# Substitutions in a minibinder against a putative addiction module antidote protein

The target was a putative addiction module antidote protein from unclassified Candidatus Dependentiae.

Target sequence, possibly a single domain: MKRSQAFNDLLVESLKDPQEAIAYLNAVLEDCKDGGQESQAVLLFAFKNVIEAQGGITQLAKKSGLGRESLYKTLSHKGNPKLSTLTTLINAMGFDLKICIPSKR

Starting binder, 89 residues: NNFEEWFNEFAEMLNEIAEELVEEAESEKEAELAREVAREIIESAREEVESASKEELAAYRAAMRQLIRNKPRVKAFIKKKVEERLKEQ

The predicted pose of the binder on its target:
Amino acid sequence: MKRSQAFNDLLVESLKDPQEAIAYLNAVLEDCKDGGQESQAVLLFAFKNVIEAQGGITQLAKKSGLGRESLYKTLSHKGNPKLSTLTTLINAMGFDLKICIPSKR
Amino acid sequence: NNFEEWFNEFAEMLNEIAEELVEEAESEKEAELAREVAREIIESAREEVESASKEELAAYRAAMRQLIRNKPRVKAFIKKKVEERLKEQ
Repeated sequence: MKRSQAFNDLLVESLKDPQEAIAYLNAVLEDCKDGGQESQAVLLFAFKNVIEAQGGITQLAKKSGLGRESLYKTLSHKGNPKLSTLTTLINAMGFDLKICIPSKR
Repeated sequence: NNFEEWFNEFAEMLNEIAEELVEEAESEKEAELAREVAREIIESAREEVESASKEELAAYRAAMRQLIRNKPRVKAFIKKKVEERLKEQ
């Protein structure tokens, strides 16, 4: 049998629920408070998981109006999206950006 | 904490779910499948964590913590997989 996909299947299935996807992305963002390149790469990886749950890059390209090749580059380990690109991606995934006070302040 | 602590919490939850499904099982085959599905998820997750890049590992930690917080959904997923395998046999 090929390498098992059982965990990825569980993760992707859970992220089809918008509330689970938001919780996951927000948990990753909490770890990204320092703004470093590693933190950005973690967030982009988490975006790829959610995008897979939403039908993959092809569906995101249709919703966002961005090209498939541009999306692969943007979501790569070394991707560094402009603010406008990030906002477009988040909106295409069905979410909004909001500013909030940290939950434990 | 290292990745073993949060991974062990995730694996422990999956084992708890398997035990619950075994108690609810209507046949020995169903109980066996519950243990098998849970074990496959644990081993698949172990492989991903052991081969993960730094950023993948951080994301998997967040993912596993979210799944732990939503145990009923994880249980439903495993139960569905068990039902699918029962229909194949």

All structures and binding outcomes here were computed, and experiments might show otherwise.

## Round 1

E56V+L67W+N70K altered the starting binder, the first baseline, where E56 rested on target F45, L67 touched target L10 and N70 hydrogen-bonded to target E20. The predicted call: worse.

W67 spread across target F7, L10, L11 and S14, and K70 formed a salt bridge with E20. However, binder S44 lost hydrogen bonds to the target backbone, so the bulky indole may have shifted the fit.

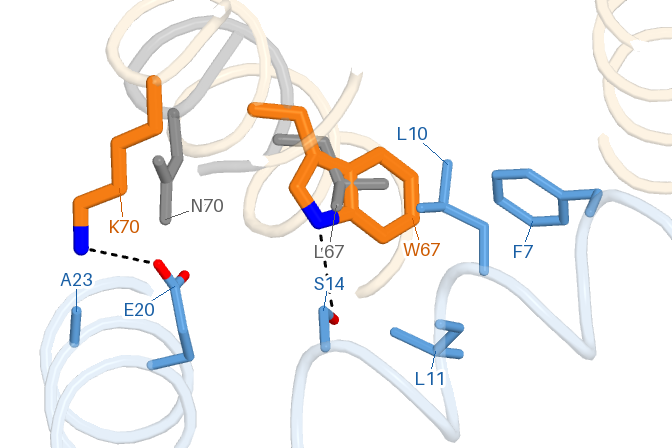
L67W and N70K near target F7, L10, L11, S14 and E20, with old side chains gray, new ones orange and target residues blue. Here and below, any dashes link polar atoms that lie close in one sampled model; some don't hold up in repeat predictions, and the text doesn't count them.

## Round 2

In S44R+E55K+L67Q, binder S44 had hydrogen-bonded to the backbone of target S4, A6 and F7, E55 had lain against target A41 and V42, and L67 against L10. The binder bearing these substitutions was predicted to underperform the baseline by a wide margin.

R44 retained only contact with F7, K55 added target E38, and Q67 hydrogen-bonded to target S14. A small hydroxyl can nestle against exposed backbone where arginine cannot, a plausible contributor to the loss.

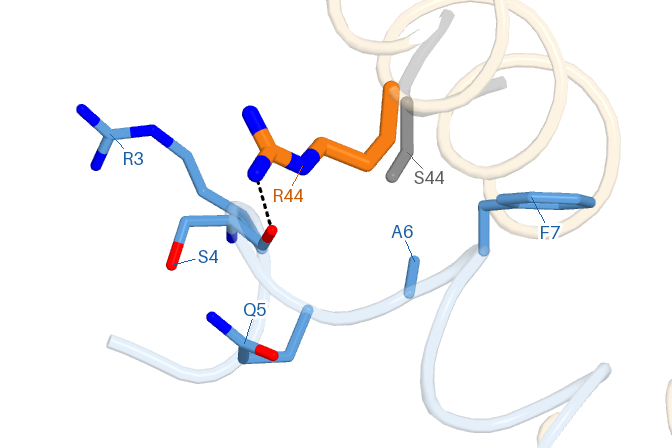
S44R beside target residues R3 to F7.

## Round 3

K54M+A59G+L67V changed helix 3, where K54 paired with target E38, A59 touched target F45 and L67 met target L10. The set seemed unfavorable to predicted binding.

M54 lost the salt bridge and G59 only grazed the target, although V67 reached L10 and L11. Losing a charge pair and placing flexible glycine in a helix could each have been costly.

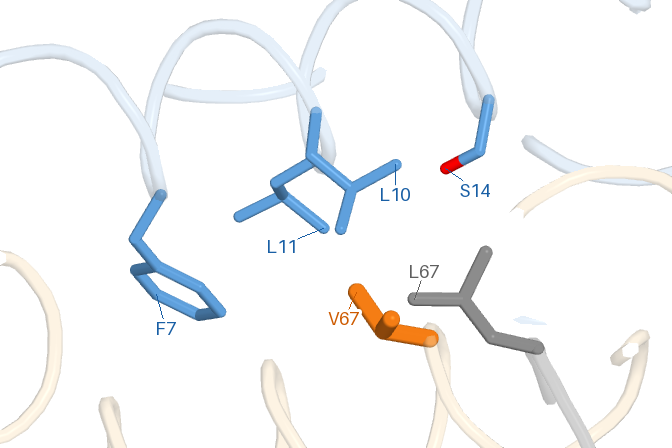
L67V with target F7, L10, L11 and S14.

## Round 4

A59N+R61Q+R73K replaced the alanine against target F45 and the arginines paired with target D31 and D17, respectively. Predicted binding by this variant trailed that of the baseline.

N59 hydrogen-bonded to target Y24 and the backbone of V42 and A46. K73 kept its salt bridge, but Q61 lost steady contact. The new bonds may not have repaid the missing charge pair and the cost of burying an amide.

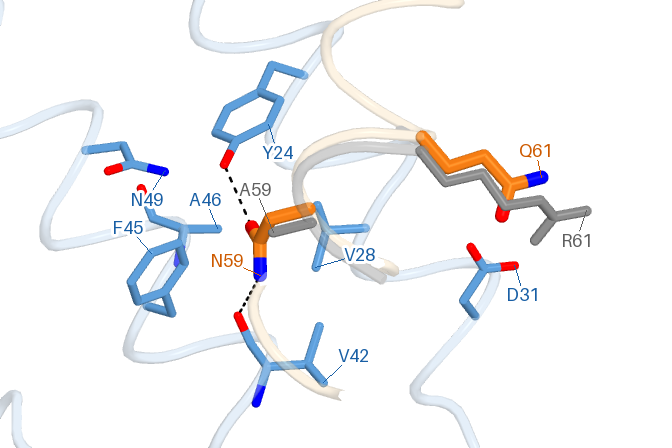
A59N and R61Q near target Y24, D31, V42, F45 and A46.

## Round 5

Before Y60V+N70K+R73Y, binder Y60 lay against target F7 and F45, N70 bonded to target E20, and R73 paired with target D17. The predicted call: far worse.

V60 no longer reached F7, and Y73 exchanged the D17 salt bridge for contact with target S14. K70 again paired with E20. Thinner aromatic packing and the lost charge were both plausible causes.

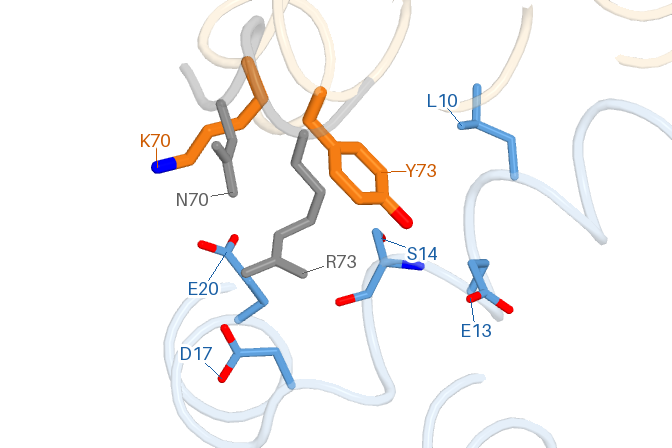
R73Y and N70K near target S14, D17 and E20.

## Round 6

A45S+M64L changed two binder residues that touched target F7. The binder bearing them was predicted to perform like the baseline, which was retained.

Both replacements still met F7. Binder S44 lost its hydrogen bond to the F7 backbone while binder E48 gained one, possibly in compensation.

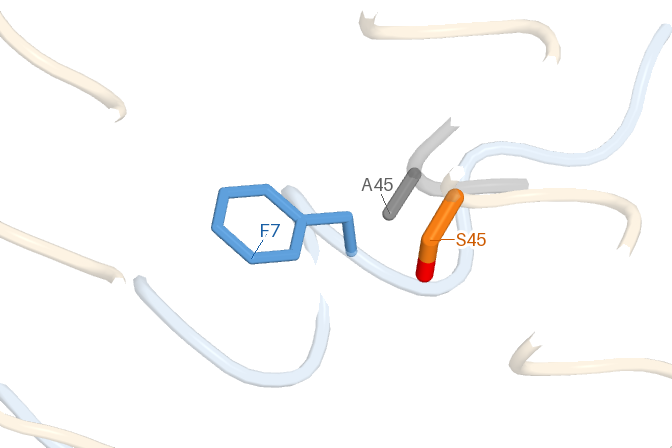
A45S beside target F7.

## Round 7

S44T+E55L+V74I involved the serine bonded to the target's N-terminal backbone, the glutamate on target A41 and V42, and the valine on target L10. The combination appeared unfavorable to predicted binding.

T44 kept the bond to F7 but lost those to S4 and A6, while L55 and I74 preserved their sites' contacts. Threonine's extra methyl group may have hindered the close approach that serine allowed.

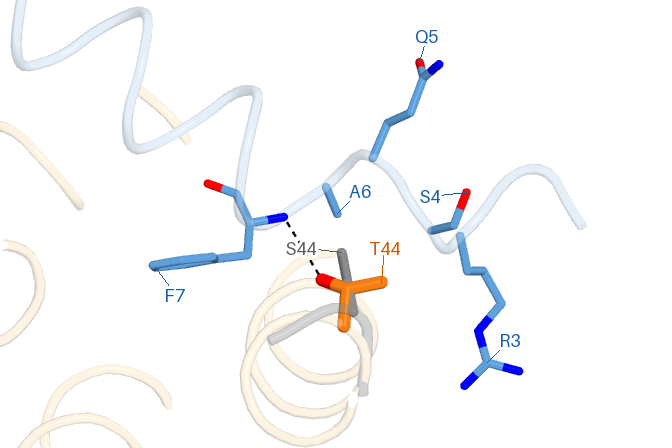
S44T beside target residues R3 to F7.

## Round 8

In E40D+A58R, binder E40 had only brushed target S4 and A6, and A58 had touched target V42. Predicted binding by the variant surpassed that of the baseline, and it became the new baseline.

R58 kept the V42 contact, formed salt bridges with target D31 and E38, and hydrogen-bonded to S39 and the D31 backbone. D40 met target R3. Arginine's long stem and branched, positive tip probably suited this acidic patch, although neither substitution was tested alone.

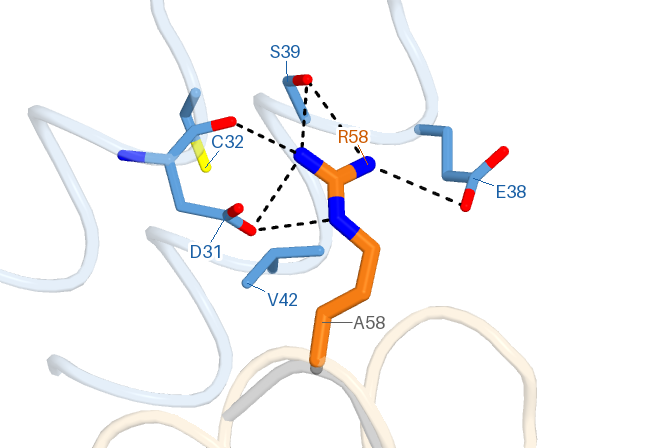
A58R with target D31, C32, E38, S39 and V42.

## Round 9

F77L+R85K altered helix 4, where F77 covered target M1, D9, L10 and E13, and R85 grazed M1. The predicted call: no difference, so the baseline stayed.

L77 held L10 and E13 and added target S14, while K85 made no steady contact. An aromatic ring therefore seemed dispensable at 77.

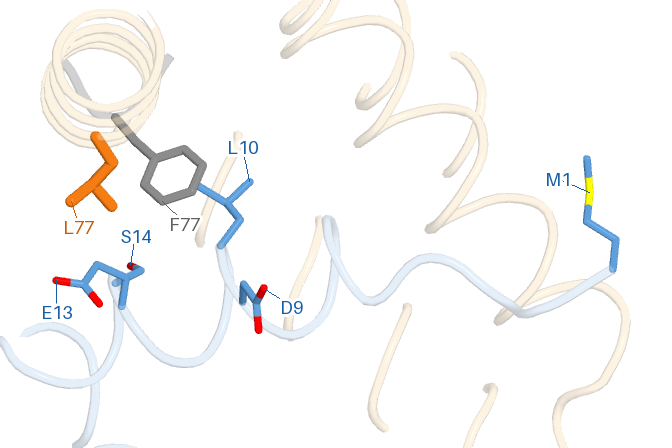
F77L with target M1, D9, L10, E13 and S14.

## Round 10

A63I+Q66E replaced an alanine against target L11 and Y24 and a glutamine now hydrogen-bonded to target E20. The binder bearing both was predicted to match the baseline and was not kept.

I63 touched the same partners, and E66 lost the bond but lay against target A23. Position 63 apparently had spare room, and the bond to E20 may have been worth little.

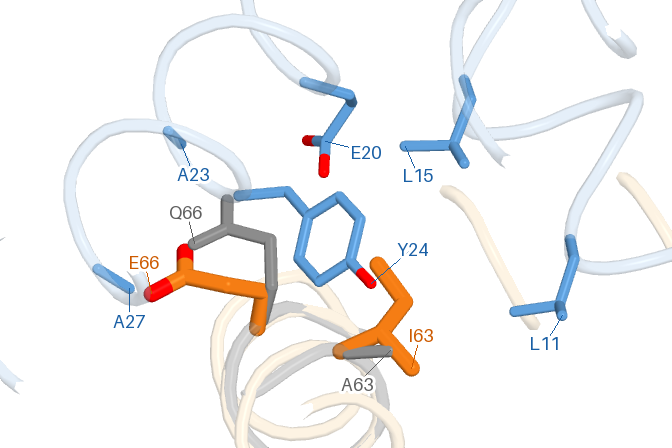
A63I and Q66E near target L11, E20, A23 and Y24.

## Round 11

For A59V+R73K, the original A59 touched target F45, while R73 contacted target S14, D17 and E20. The pair seemed unfavorable to predicted binding.

V59 reached target Y24, V42, F45 and A46, but binder A62 lost contact with Y24. K73 retained only the D17 salt bridge. Branched valine may have crowded a tight site despite touching more of the target.

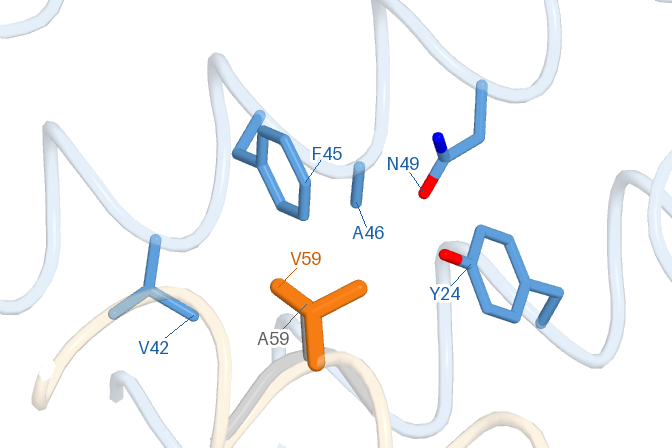
A59V among target Y24, V42, F45, A46 and N49.

## Round 12

A59H+V74L+R85Q changed residues that touched target F45, touched L10 and skimmed M1, respectively. Predicted binding by this variant fell behind that of the baseline.

H59 hydrogen-bonded to target Y24 and N49, L74 stayed on L10, and Q85 had no steady partner. Nearby, binder K54 lost its salt bridge to target E38, suggesting that the larger ring displaced the start of helix 3.

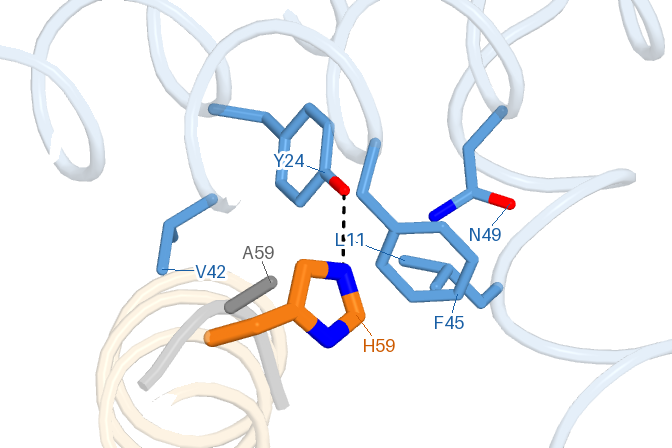
A59H among target L11, Y24, V42, F45 and N49.

## Round 13

In A45I+Q66R+I68V, binder A45 had touched target F7, Q66 had bonded to target E20, and I68 had lacked a steady partner. The predicted call: no difference, leaving the baseline in place.

I45 stayed on F7, and V68 remained unengaged. R66 lay along target A23, Y24 and A27 and formed a salt bridge with E20, but binder N70 let go of E20. One interaction may simply have replaced another.

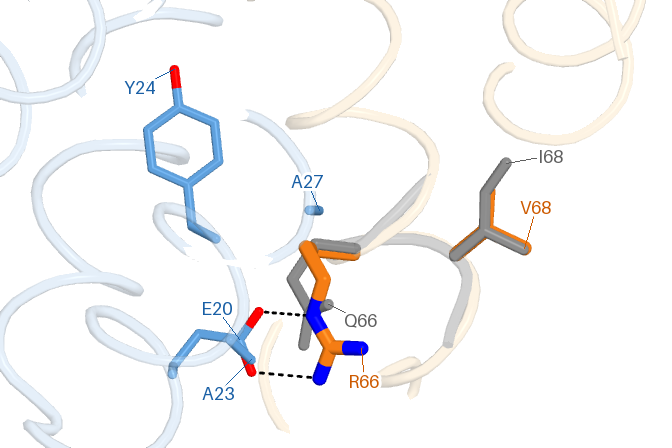
Q66R and I68V, with target E20, A23, Y24 and A27.

## Round 14

I41V+A59S altered the isoleucine on target A6 and L10 and the alanine on target F45. The binder bearing this pair was predicted to underperform the baseline.

V41 lost L10, while S59 kept F45 and hydrogen-bonded to the target V42 backbone. Reduced packing at 41 or a partly buried hydroxyl at 59 could have been responsible. Every variant that replaced A59 had fared worse, though always with other substitutions present.

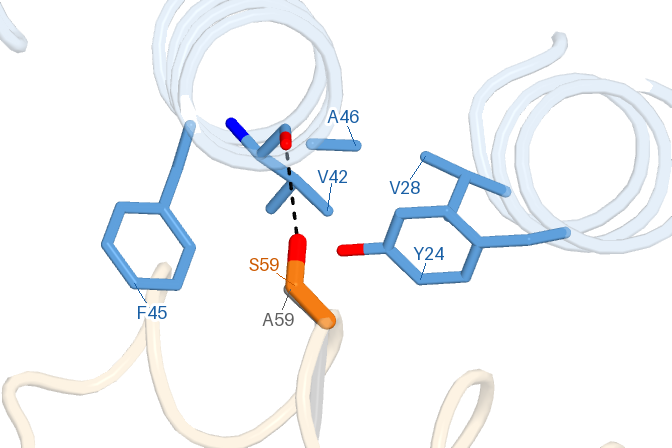
A59S among target Y24, V28, V42, F45 and A46.

## Round 15

Before E9K+A62I+Q66R, binder E9 had no steady target contact, A62 touched target Y24, and Q66 bonded to target E20. The set appeared favorable to predicted binding and was carried forward as the baseline.

I62 extended across target Y24, A27, V28 and D31. R66 again took over E20 from binder N70, and K9 made no steady contact. Since Q66R had brought no gain in round 13, fuller hydrophobic packing by I62 was the likeliest explanation, though it was not isolated.

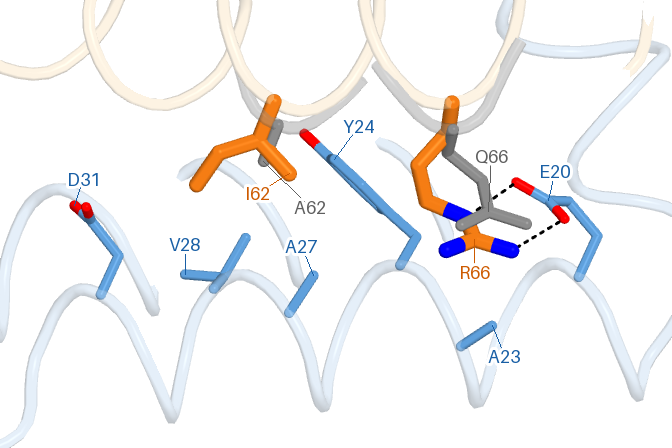
A62I and Q66R with target E20, A23, Y24, A27, V28 and D31.

## Round 16

E56D+I62Y replaced the glutamate on target F45 and the isoleucine spanning target Y24, A27, V28 and D31. Predicted binding by the variant trailed that of the baseline.

Both kept their partners, and Y62 added a hydrogen bond to D31, but binder S44 lost bonds to the target backbone. Tyrosine's bulk may have shifted the binder, or aspartate may have weakened the helix.

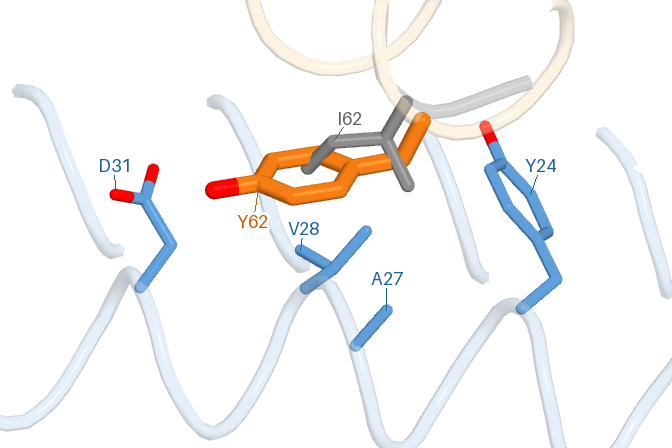
I62Y against target Y24, A27, V28 and D31.

## Round 17

In E55L+R58K, binder E55 had rested on target E38, A41 and V42, and R58 had linked target D31, E38 and S39 while touching V42. The predicted call: worse.

L55 kept the same neighbors. K58 held E38 and V42 but lost D31 and S39, although binder R61 paired with D31. Lysine's single amino group probably could not reproduce arginine's network, but a cost from E55L remained possible.

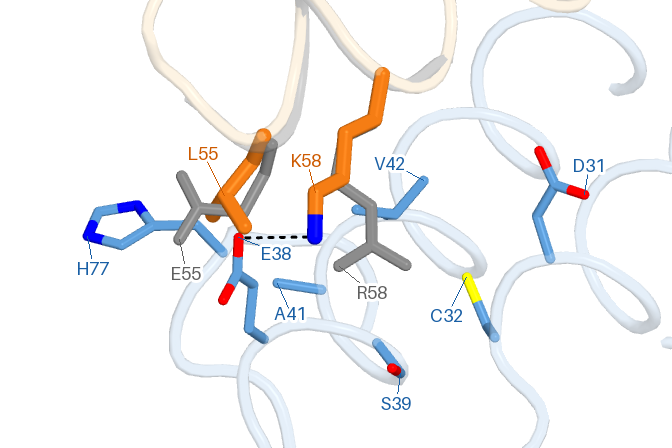
E55L and R58K near target D31, E38, S39, A41 and V42.

## Round 18

A45I+E55A changed the alanine beside target F7 and the glutamate on target E38, A41 and V42. The binder bearing them was predicted to perform like the baseline, which stood.

I45 still met F7, and A55 kept A41 and V42. Position 55 apparently needed neither its charge nor its length, possibly because its useful contacts lay close to the helix.

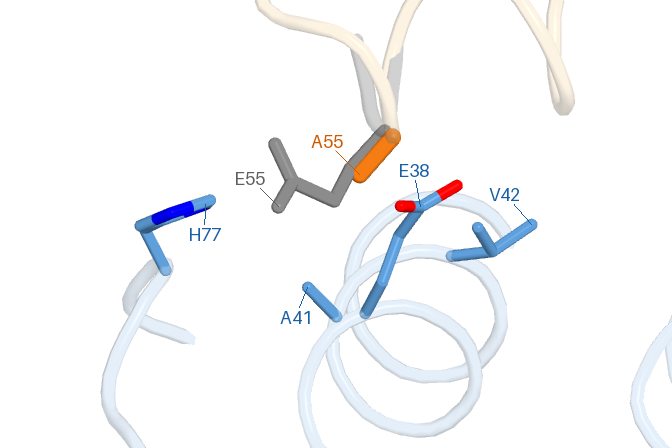
E55A near target E38, A41, V42 and H77.

## Round 19

For A45I+R73K, binder A45 had touched target F7, and R73 had contacted target S14 and paired with D17. The pair seemed inconsequential for predicted binding and was not adopted.

I45 stayed on F7, while K73 lost S14 but kept the salt bridge. A positive charge appeared sufficient at 73, which pointed to the accompanying substitutions as the likelier liabilities in rounds 4 and 11.

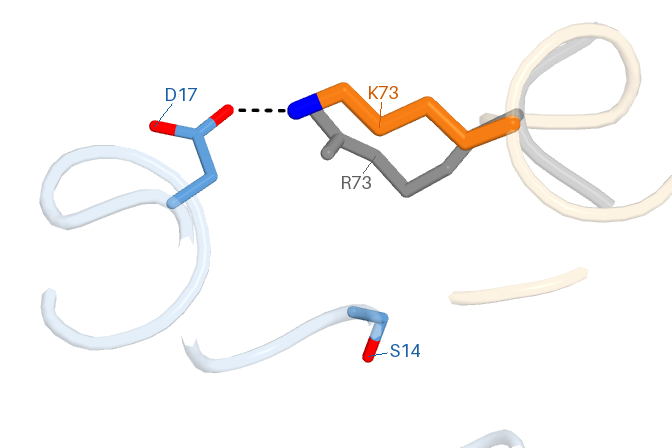
R73K beside target S14 and D17.

## The resulting design

The best design came from round 15 and carried E9K+E40D+A58R+A62I+Q66R. It was predicted to bind better than the starting binder, with a confidently modelled interface.

Final sequence: NNFEEWFNKFAEMLNEIAEELVEEAESEKEAELAREVARDIIESAREEVESASKEELRAYRIAMRRLIRNKPRVKAFIKKKVEERLKEQ

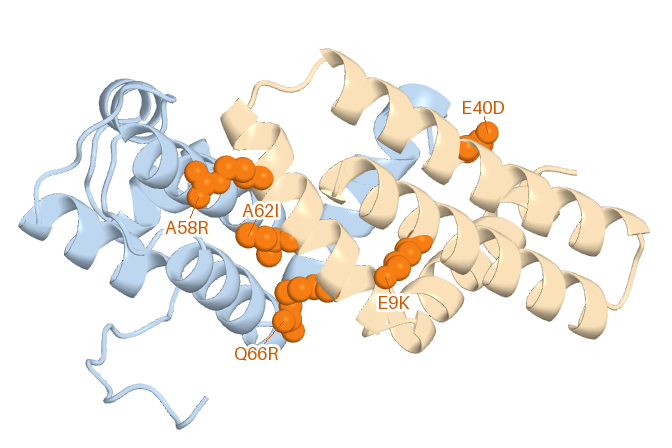
The final complex, with the target pale blue, the binder pale orange and side chains that differ from the start as orange spheres.

## What the target asked of a binder

The predictions favored a hydrophobic center, with binder F10, I41, Y60, A63, M64, L67 and V74 covering target F7, L10, L11 and F45. Isoleucine at 62 suited target Y24, A27 and V28. Two positions seemed to need small residues: serine at 44, bonding to the target's N-terminal backbone, and alanine at 59, against target F45.

Around that center, the predictions favored positive side chains facing the target's acidic residues: arginine at 58 for D31 and E38, lysine at 54 for E38, and arginine or lysine at 73 for D17. Binder R66 paired with target E20 and binder D40 with target R3, though neither had a demonstrated benefit of its own. Positions 45, 63, 66 and 77 tolerated the alternatives tried, and 55 accepted alanine.

The changes to avoid, inferred from combined substitutions, were replacing S44, A59 or L67, shrinking Y60, putting tyrosine at 62 or lysine at 58, and removing the charge at 54 or 73. Extra contacts often brought no predicted gain when established ones were lost elsewhere.